# Designing a minibinder against CyaY

The target is the iron-sulfur cluster assembly protein CyaY from Rhodospirillales.

Target sequence: MELSAFETIADTTLGSYAEIIDEAIGDVADVDFQSGILTIELDSGGQYVINKQAPTRQVWVSSPVSGASHFTYEDGVWRATRSDDVLAEMLSKELTDKTGVTVAL

Starting binder sequence: MSFDEAVEIIYAEMAALVEAEFLKLRKDPGNALLSKLSDANYKQLAKNYKDKFRISIEEALEDGKTFDETRELNLAIFADVMGSFAKLRR

Co-folded model of the target and the binder:
């Protein structure tokens, strides 16, 4: 994947996630997206840090639930490098489970 | 050199670099992310980023990169991600 395509797709993905997550759970989480880094700090404890990683064309996830994972963009979705997880589905499930509020990315 | 030996050597270097830089950024009161974390969230983040480097090293070697190529790739990744974290200011 070309660097400029990666940057556009990654920024669009994470920016969209920030908007959706903040709208759904912003009263119980602190959501911020700047400099290619999405952070979600839950009032209940735990923190997500999700960054685009240009050298590898990946999105890197630090999750208080699932730990460290890497995602590549394949066929219109971000797929985990070491599991069958899709990023949107994994984050939606974890955030919904953690907050009791539906997050649908 | 075996796969496991290459992973452990490069990981040891990357983990030490992550620990040192995270401590530096955490002590910078202008850093919006690292300086604001609770001790529990900081420990979890530091562990997860070291784990991410282990995954990255394994993936590069499995993809057929040499020891030197893998090490240089992960040093470039380190510079990129830490540069991004350093830009988070308030």
């Amino acid at each position: 994947m070309e660097l400029s395509a990666f940057e556009t797709i990654a920024d669009t993905t994470l920016g969209s996630y920030a908007e959706i997550i903040d709208e759904a759970i912003g009263d119980v989480a602190d959501v911020d997206f700047q400099s290619g880094i999405l952070t979600i700090e839950l009032d209940s404890g735990g923190q997500y840090v999700i960054n685009k990683q240009a050298p590898t064309r990946q999105v890197w996830v630090s999750s208080p639930v699932s730990g460290a994972s890497h995602f590549t963009y394949e066929d219109g979705v971000w797929r985990a490098t070491r599991s069958d997880d899709v990023l949107a589905e994994m984050l939606s499930k974890e955030l919904t489970d953690k907050t009791g509020v539906t997050v649908a990315l | 050199m075996s796969f496991d030996e290459a992973v452990e050597i490069i990981y040891a270097e990357m983990a030490a670099l992550v620990e040192a830089e995270f401590l530096k950024l955490r002590k910078d009161p202008g850093n919006a992310l690292l300086s604001k974390l609770s001790d529990a969230n900081y420990k979890q983040l530091a562990k997860n980023y070291k784990d991410k480097f282990r995954i990255s090293i394994e993936e590069a070697l499995e993809d057929g990169k040499t020891f030197d190529e893998t090490r240089e790739l992960n040093l470039a990744i380190f510079a990129d991600v830490m540069g991004s974290f350093a830009k988070l200011r308030r």

All structures and binding effects here are computed predictions, not experimental measurements.

## Methionine in place of Tyr49

What does this change in the binder's second helix do?

Prediction: The modelled interaction is essentially unchanged. Tyrosine's hydrogen bond to target Asn51 disappears, and methionine finds no lasting partner, suggesting that the bond is dispensable. The starting design remains the incumbent, the best so far.

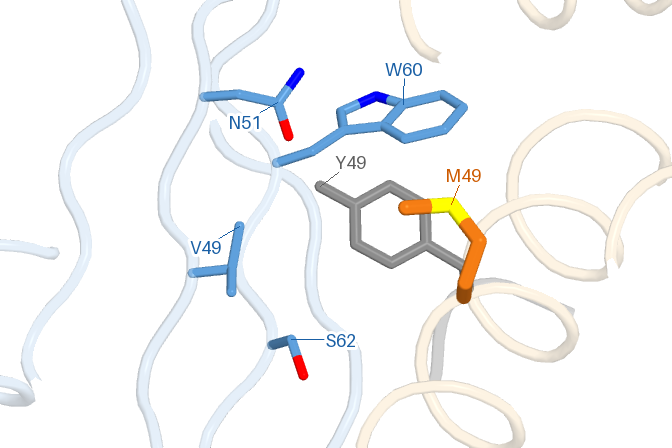
Methionine (orange) in place of binder Tyr49 (gray), with target Val49, Asn51, Trp60 and Ser62 (blue). The close-ups each come from a single predicted structure, whose polar contacts are dashed; the discussion ignores those that don't recur across predictions.

## Lysine in place of Leu37, proline in place of Glu58, asparagine in place of Glu59, serine in place of Asp80

How does the binder fare with changes in a loop and its second and third helices?

Prediction: It is expected to be a far weaker binder, and the incumbent stays. No reliable bound arrangement emerges. Glu58 can no longer form its salt bridge to target Arg82, and proline may disrupt the helix, but no single change can be blamed.

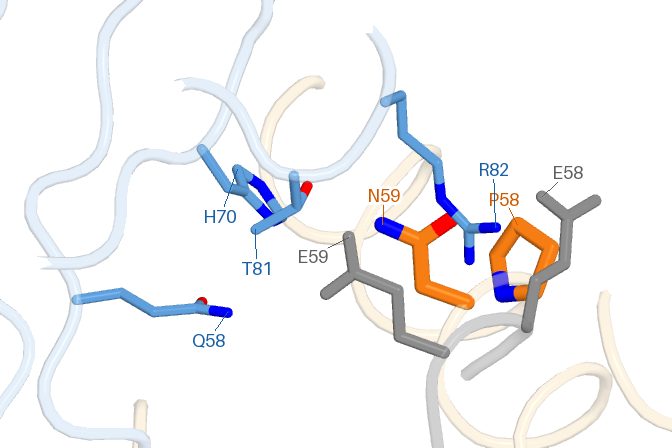
Proline and asparagine in place of binder Glu58 and Glu59, with target Gln58, His70, Thr81 and Arg82.

## Serine in place of Leu37

What follows from a small polar residue in this binder loop?

Prediction: Predicted affinity holds steady, so leucine stays. Leucine only grazes target Gln47, whereas serine hydrogen-bonds to it, apparently an even trade.

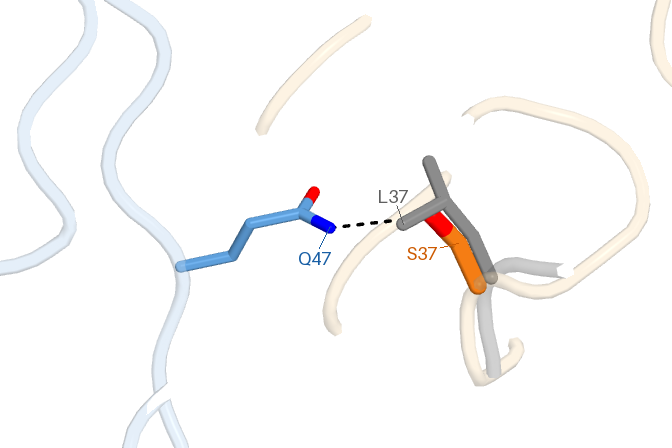
Serine in place of binder Leu37, with target Gln47.

## Leucine in place of Ile55

Does side-chain branching matter here in the binder's second helix?

Prediction: Predicted binding is about the same, and isoleucine stays. Both residues lie against target His70 and Arg82, with leucine touching Ser69 instead of Ala68. Either hydrophobic shape seems to fit.

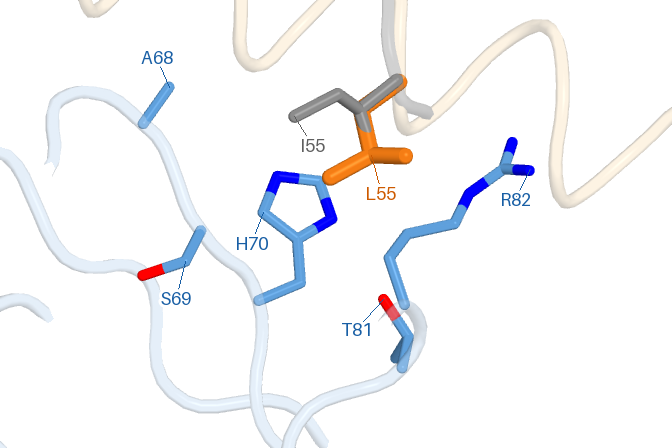
Leucine in place of binder Ile55, with target Ala68, Ser69, His70 and Arg82.

## Glycine in place of Tyr11 and Asn41, glutamate in place of Ala76, leucine in place of Phe85

What comes of changing all three binder helices?

Prediction: The modelled interface improves, making this variant the incumbent. Position 41 trades contact with target Gly46 for a backbone hydrogen bond to Gln47. Leu85 keeps phenylalanine's contact with target Ile37 but leaves Val49, which binder Tyr49 now touches. Glu76 brushes target Pro55, and position 11 has no steady contact before or after. The credit cannot be divided among the changes.

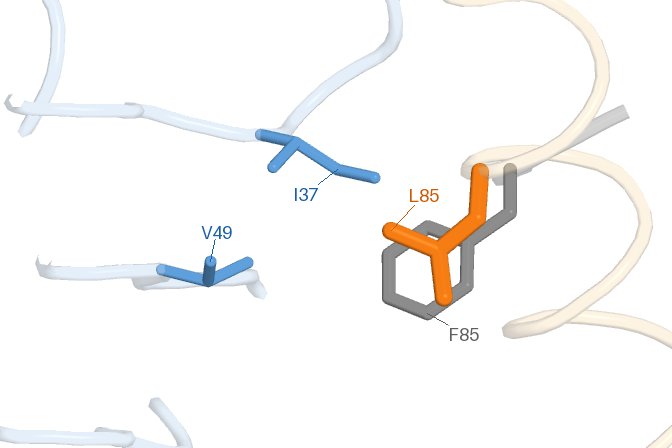
Leucine in place of binder Phe85, with target Ile37 and Val49.

## Tryptophan in place of Leu37

What does a large ring do in this binder loop?

Prediction: Predicted affinity decreases, so leucine stays. Tryptophan keeps the contact with target Gln47 and reaches Val49. However, binder Leu33 loses Val49, and binder Gly41 and Gln44 lose hydrogen bonds to the target. The ring probably displaces its neighbors.

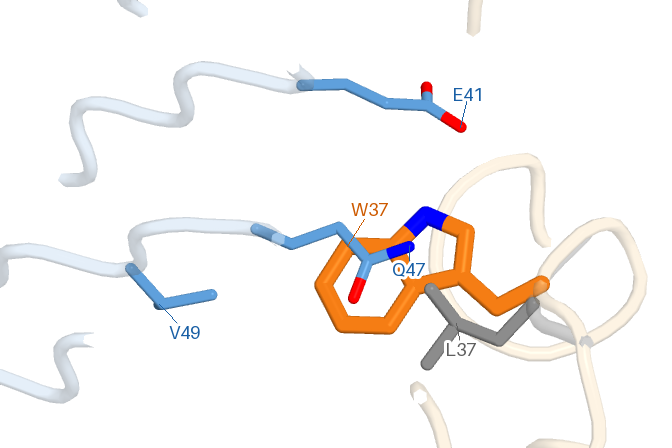
Tryptophan in place of binder Leu37, with target Glu41, Gln47 and Val49.

## Alanine in place of Leu45, tyrosine in place of Phe53, glutamine in place of Glu59, methionine in place of Leu85

How do these changes to the binder's second and third helices play out?

Prediction: The modelled interface deteriorates sharply, and the incumbent stands. Alanine loses leucine's contact with target Val49, and methionine only skims target Ile37. Tyr53 still meets target Trp60, while Gln59 lacks glutamate's hydrogen bonds. Thinner hydrophobic packing is a plausible cause, though it is not isolated.

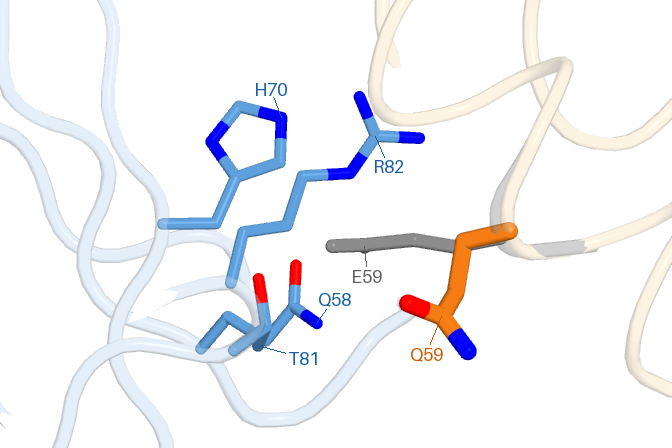
Glutamine in place of binder Glu59, with target Gln58, His70, Thr81 and Arg82.

## Tyrosine in place of Phe53, asparagine in place of Glu59, isoleucine in place of Leu73, tryptophan in place of Arg90

What happens when two binder helices and the tail change together?

Prediction: Predicted binding is much weaker, so nothing carries forward. Trp90 gives up arginine's salt bridge to target Asp30, and Asn59 loses the hydrogen bonds to target Gln58, His70 and Thr81. Ile73 slips away from target Pro55 and Thr56, while Tyr53 stays on Trp60. Any of these changes could contribute.

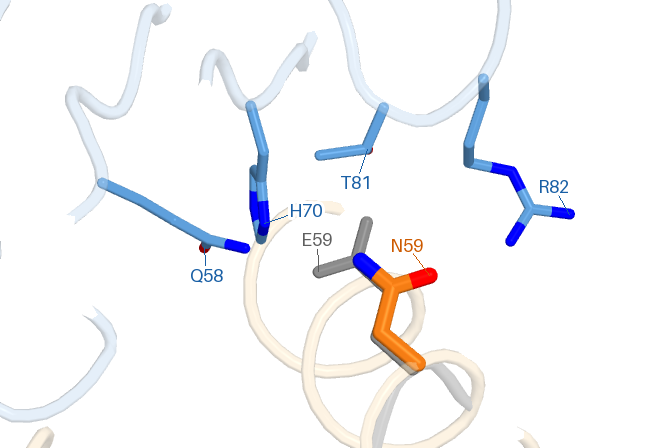
Asparagine in place of binder Glu59, with target Gln58, His70, Thr81 and Arg82.

## Lysine in place of Leu33, glutamine in place of Asn48 and Glu58, valine in place of Glu62

How does the binder respond to these changes in its loop and second helix?

Prediction: The modelled interaction gets far weaker, and the incumbent remains. Lys33 leaves target Val49 to hydrogen-bond with Thr39. Gln48 keeps the bond to target Ser62 but loses Ser63 and Gly67. Removing both glutamates also takes negative charge away from target Arg82, breaking Glu58's salt bridge. These losses may add up.

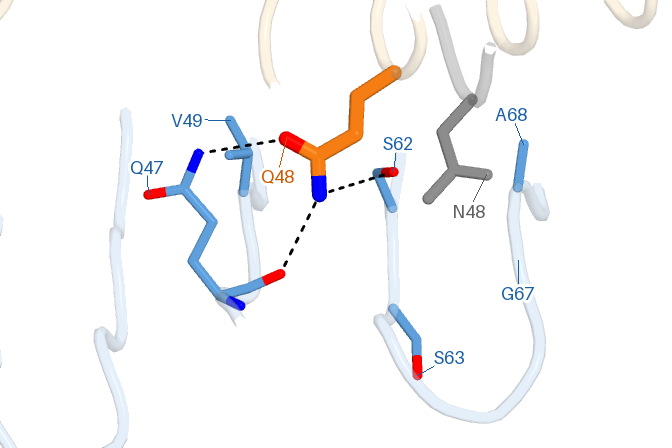
Glutamine in place of binder Asn48, with target Ser62, Ser63 and Gly67.

## Arginine in place of Leu88

What does a positive charge do in the binder's tail?

Prediction: Predicted affinity decreases steeply, so leucine stays. Arginine gains a salt bridge to target Asp32 and a hydrogen bond to Thr39, but abandons Ile37. Binder Gly41 and Arg89 also lose backbone hydrogen bonds to the target. The new polar contacts apparently cannot make up for those bonds and leucine's hydrophobic fit.

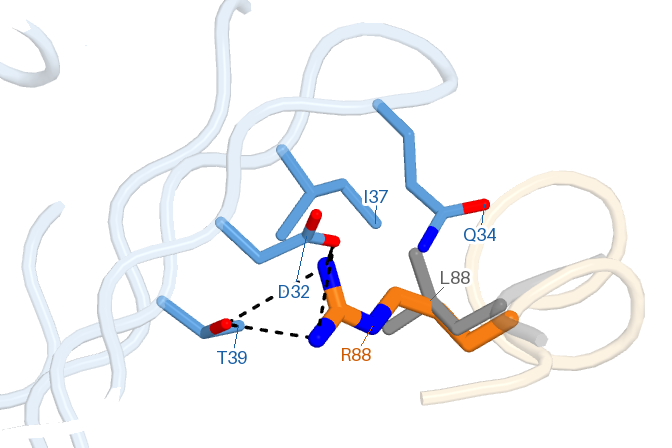
Arginine in place of binder Leu88, with target Asp32, Gln34, Ile37 and Thr39.

## Tyrosine in place of Ser84

How does an aromatic residue fare here in the binder's third helix?

Prediction: This variant is expected to be a weaker binder, and serine stays. Both residues rest against target Ile37, so the contacts do not explain the decline.

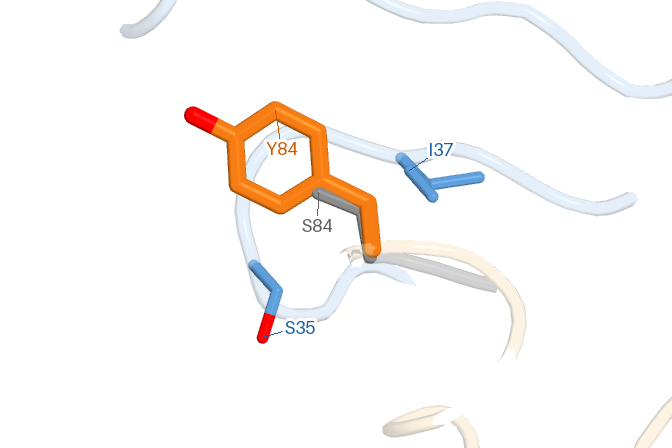
Tyrosine in place of binder Ser84, with target Ser35 and Ile37.

## Isoleucine in place of Phe53

What if this position in the binder's second helix loses its ring?

Prediction: Predicted binding is weaker, so phenylalanine stays. Isoleucine still touches target Trp60, but binder Gln44 loses its hydrogen bond to the backbone of target Pro64. A flat phenyl ring may fit against tryptophan better than a branched chain does.

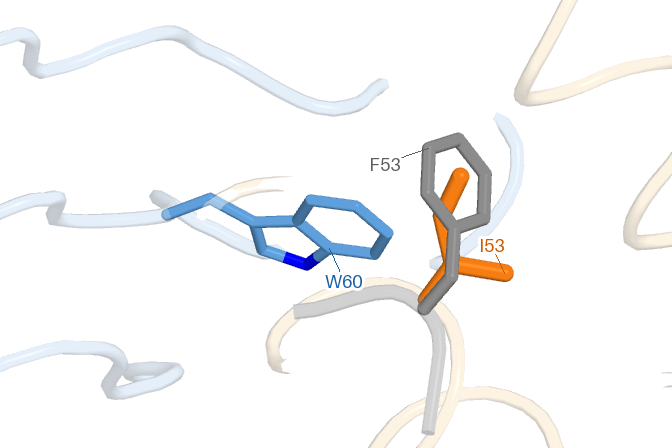
Isoleucine in place of binder Phe53, with target Trp60.

## Asparagine in place of Lys52

What does a shorter, neutral residue do midway along the binder's second helix?

Prediction: Predicted affinity increases, and this variant becomes the incumbent. Lysine hydrogen-bonds to the backbone of target Val49. Asparagine instead bonds to the backbones of target Val61 and Ser69 and adds a bond to His70, while keeping contact with Trp60. Its compact amide can both donate and accept hydrogen bonds, which probably suits these exposed strand edges.

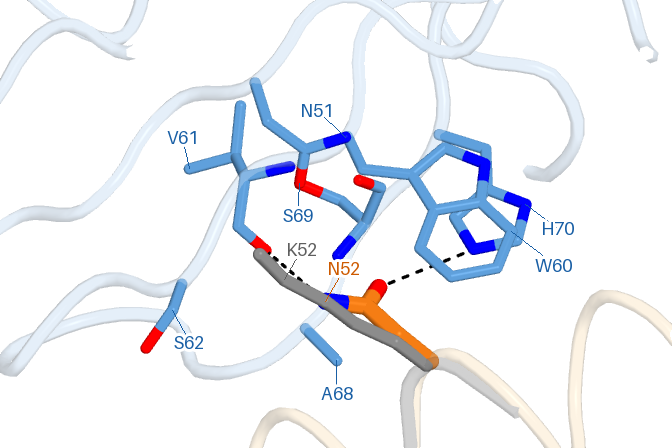
Asparagine in place of binder Lys52, with target Trp60, Val61, Ser69 and His70.

## Histidine in place of Ile77

How does a polar ring fare in the binder's third helix?

Prediction: The modelled interface is about as good as before, and isoleucine stays. Histidine keeps the contacts with target Gln53, Pro55 and Trp60, touches Thr56 and hydrogen-bonds to Gln53. The cost of burying a polar group may cancel those gains.

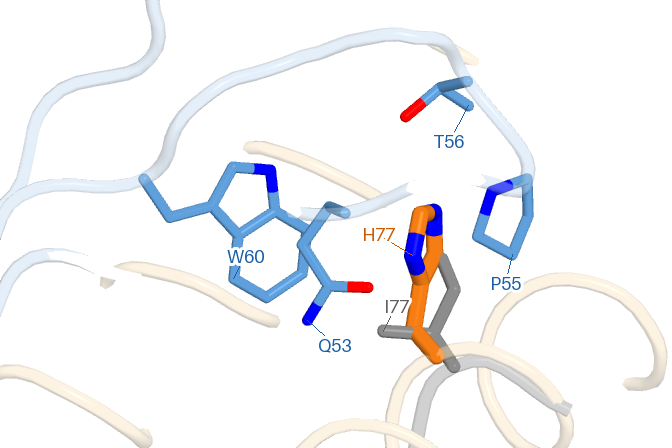
Histidine in place of binder Ile77, with target Gln53, Pro55, Thr56 and Trp60.

## Tyrosine in place of Asn48

What comes of trading an amide for a ring in the binder's second helix?

Prediction: Predicted binding shows no clear change, so asparagine stays. Tyrosine drops the hydrogen bonds to target Ser62 and Ser63 but lies against both residues and Gly67. Packing seems able to substitute for the bonds.

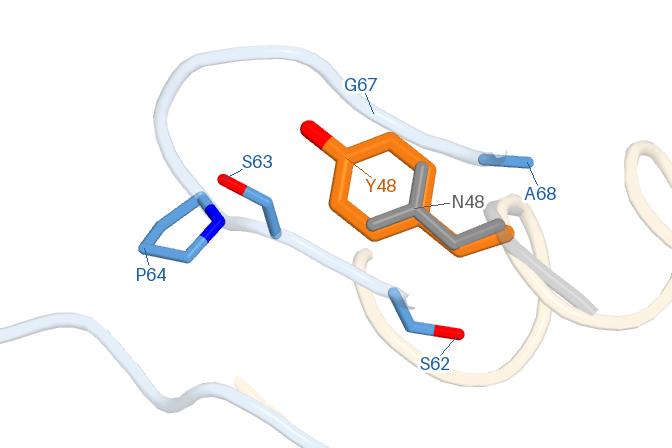
Tyrosine in place of binder Asn48, with target Ser62, Ser63 and Gly67.

## Aspartate in place of Glu58, proline in place of Glu59, tyrosine in place of Glu76, methionine in place of Leu88

What follows from these changes across two binder helices and the tail?

Prediction: Predicted affinity decreases drastically, and the incumbent holds. The binder finds no dependable placement, so its former contacts with target Arg82, Thr81, Pro55 and Ile37 cannot be traced. Proline within a helix is again a suspect, but only that.

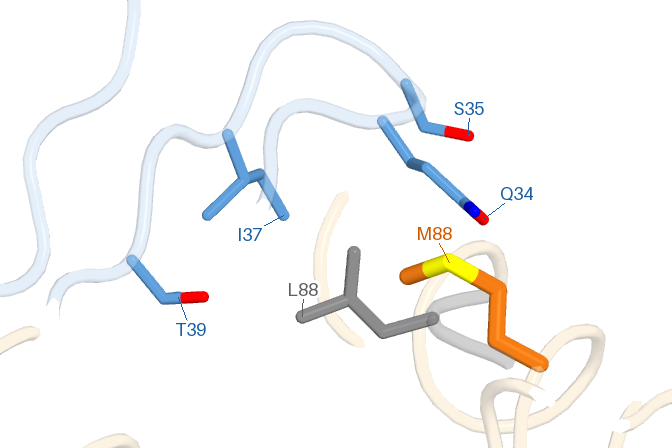
Methionine in place of binder Leu88, with target Gln34, Ile37 and Thr39.

## Valine in place of Asn52, isoleucine in place of Ser56, tryptophan in place of Glu59, serine in place of Ile77

What if the binder's second helix becomes more hydrophobic and its third less so?

Prediction: The modelled interaction gets much weaker, so the incumbent is kept. Valine cannot make asparagine's side-chain hydrogen bonds, and Trp59 trades glutamate's bonds for contact with target Thr56. Ile56 touches more of the target, while Ser77 loses target Pro55. Unsatisfied polar groups may contribute, but no change is tested alone.

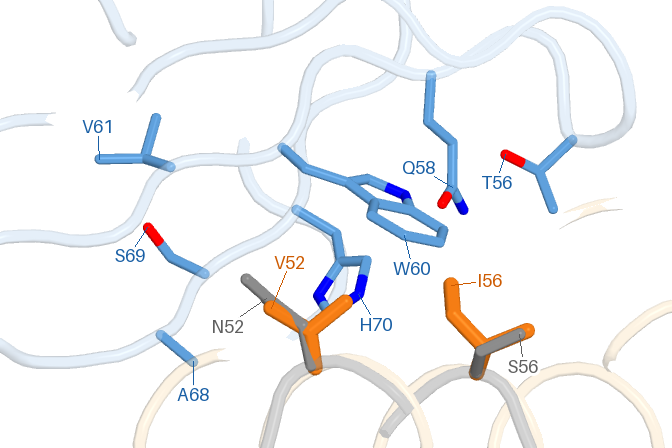
Valine and isoleucine in place of binder Asn52 and Ser56, with target Trp60, Val61, Ser69 and His70.

## Glutamine in place of Glu59

What does removing this charge from the binder's second helix do by itself?

Prediction: Predicted affinity is about level, and glutamate stays. Glutamine loses the hydrogen bonds to target Gln58, His70 and Thr81 and only brushes Arg82. Those bonds seem to add little, so this change alone is unlikely to explain the decline of the earlier variant containing it.

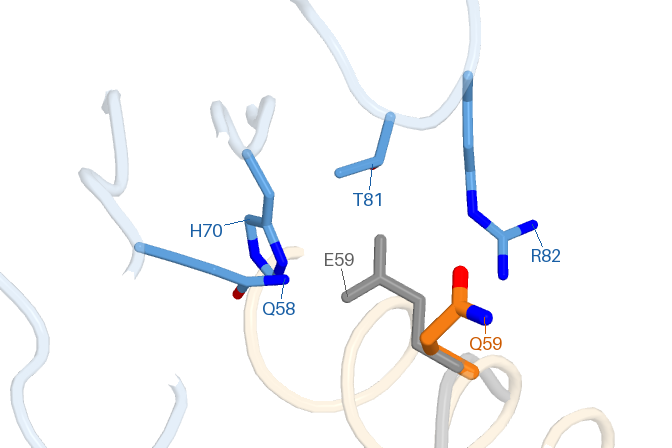
Glutamine in place of binder Glu59, with target Gln58, His70, Thr81 and Arg82.

## What the predictions favor against CyaY

The best design is expected to be a far stronger binder than the start, and its interface is modelled with confidence. It carries Gly11, Gly41, Asn52, Glu76 and Leu85.

Final binder sequence: MSFDEAVEIIGAEMAALVEAEFLKLRKDPGNALLSKLSDAGYKQLAKNYKDNFRISIEEALEDGKTFDETRELNLEIFADVMGSLAKLRR

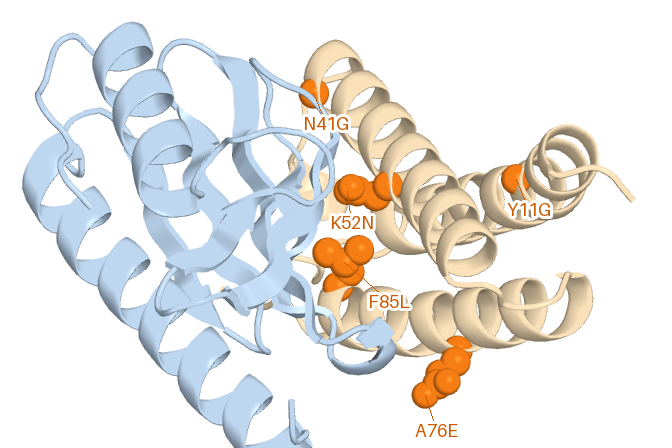
The final complex, with the target pale blue, the binder pale orange and side chains that differ from the start as orange spheres.

The predictions favor a compact amide at binder position 52, bonding to target Val61, Ser69 and His70, beside phenylalanine at 53 against Trp60. They also favor leucine at binder position 88, against target Ile37. Binder Leu33 and Leu45 on target Val49, Gly41 at Gln47, Leu85 on Ile37 and Glu58 paired with Arg82 look worth keeping, although none is changed alone.

Binder positions 48, 49, 55, 59 and 77 each tolerate an alternative, and added hydrogen bonds do not guarantee a predicted gain. The predictions disfavor tryptophan at binder position 37, isoleucine at 53, tyrosine at 84, arginine at 88 and, less certainly, proline in the second helix.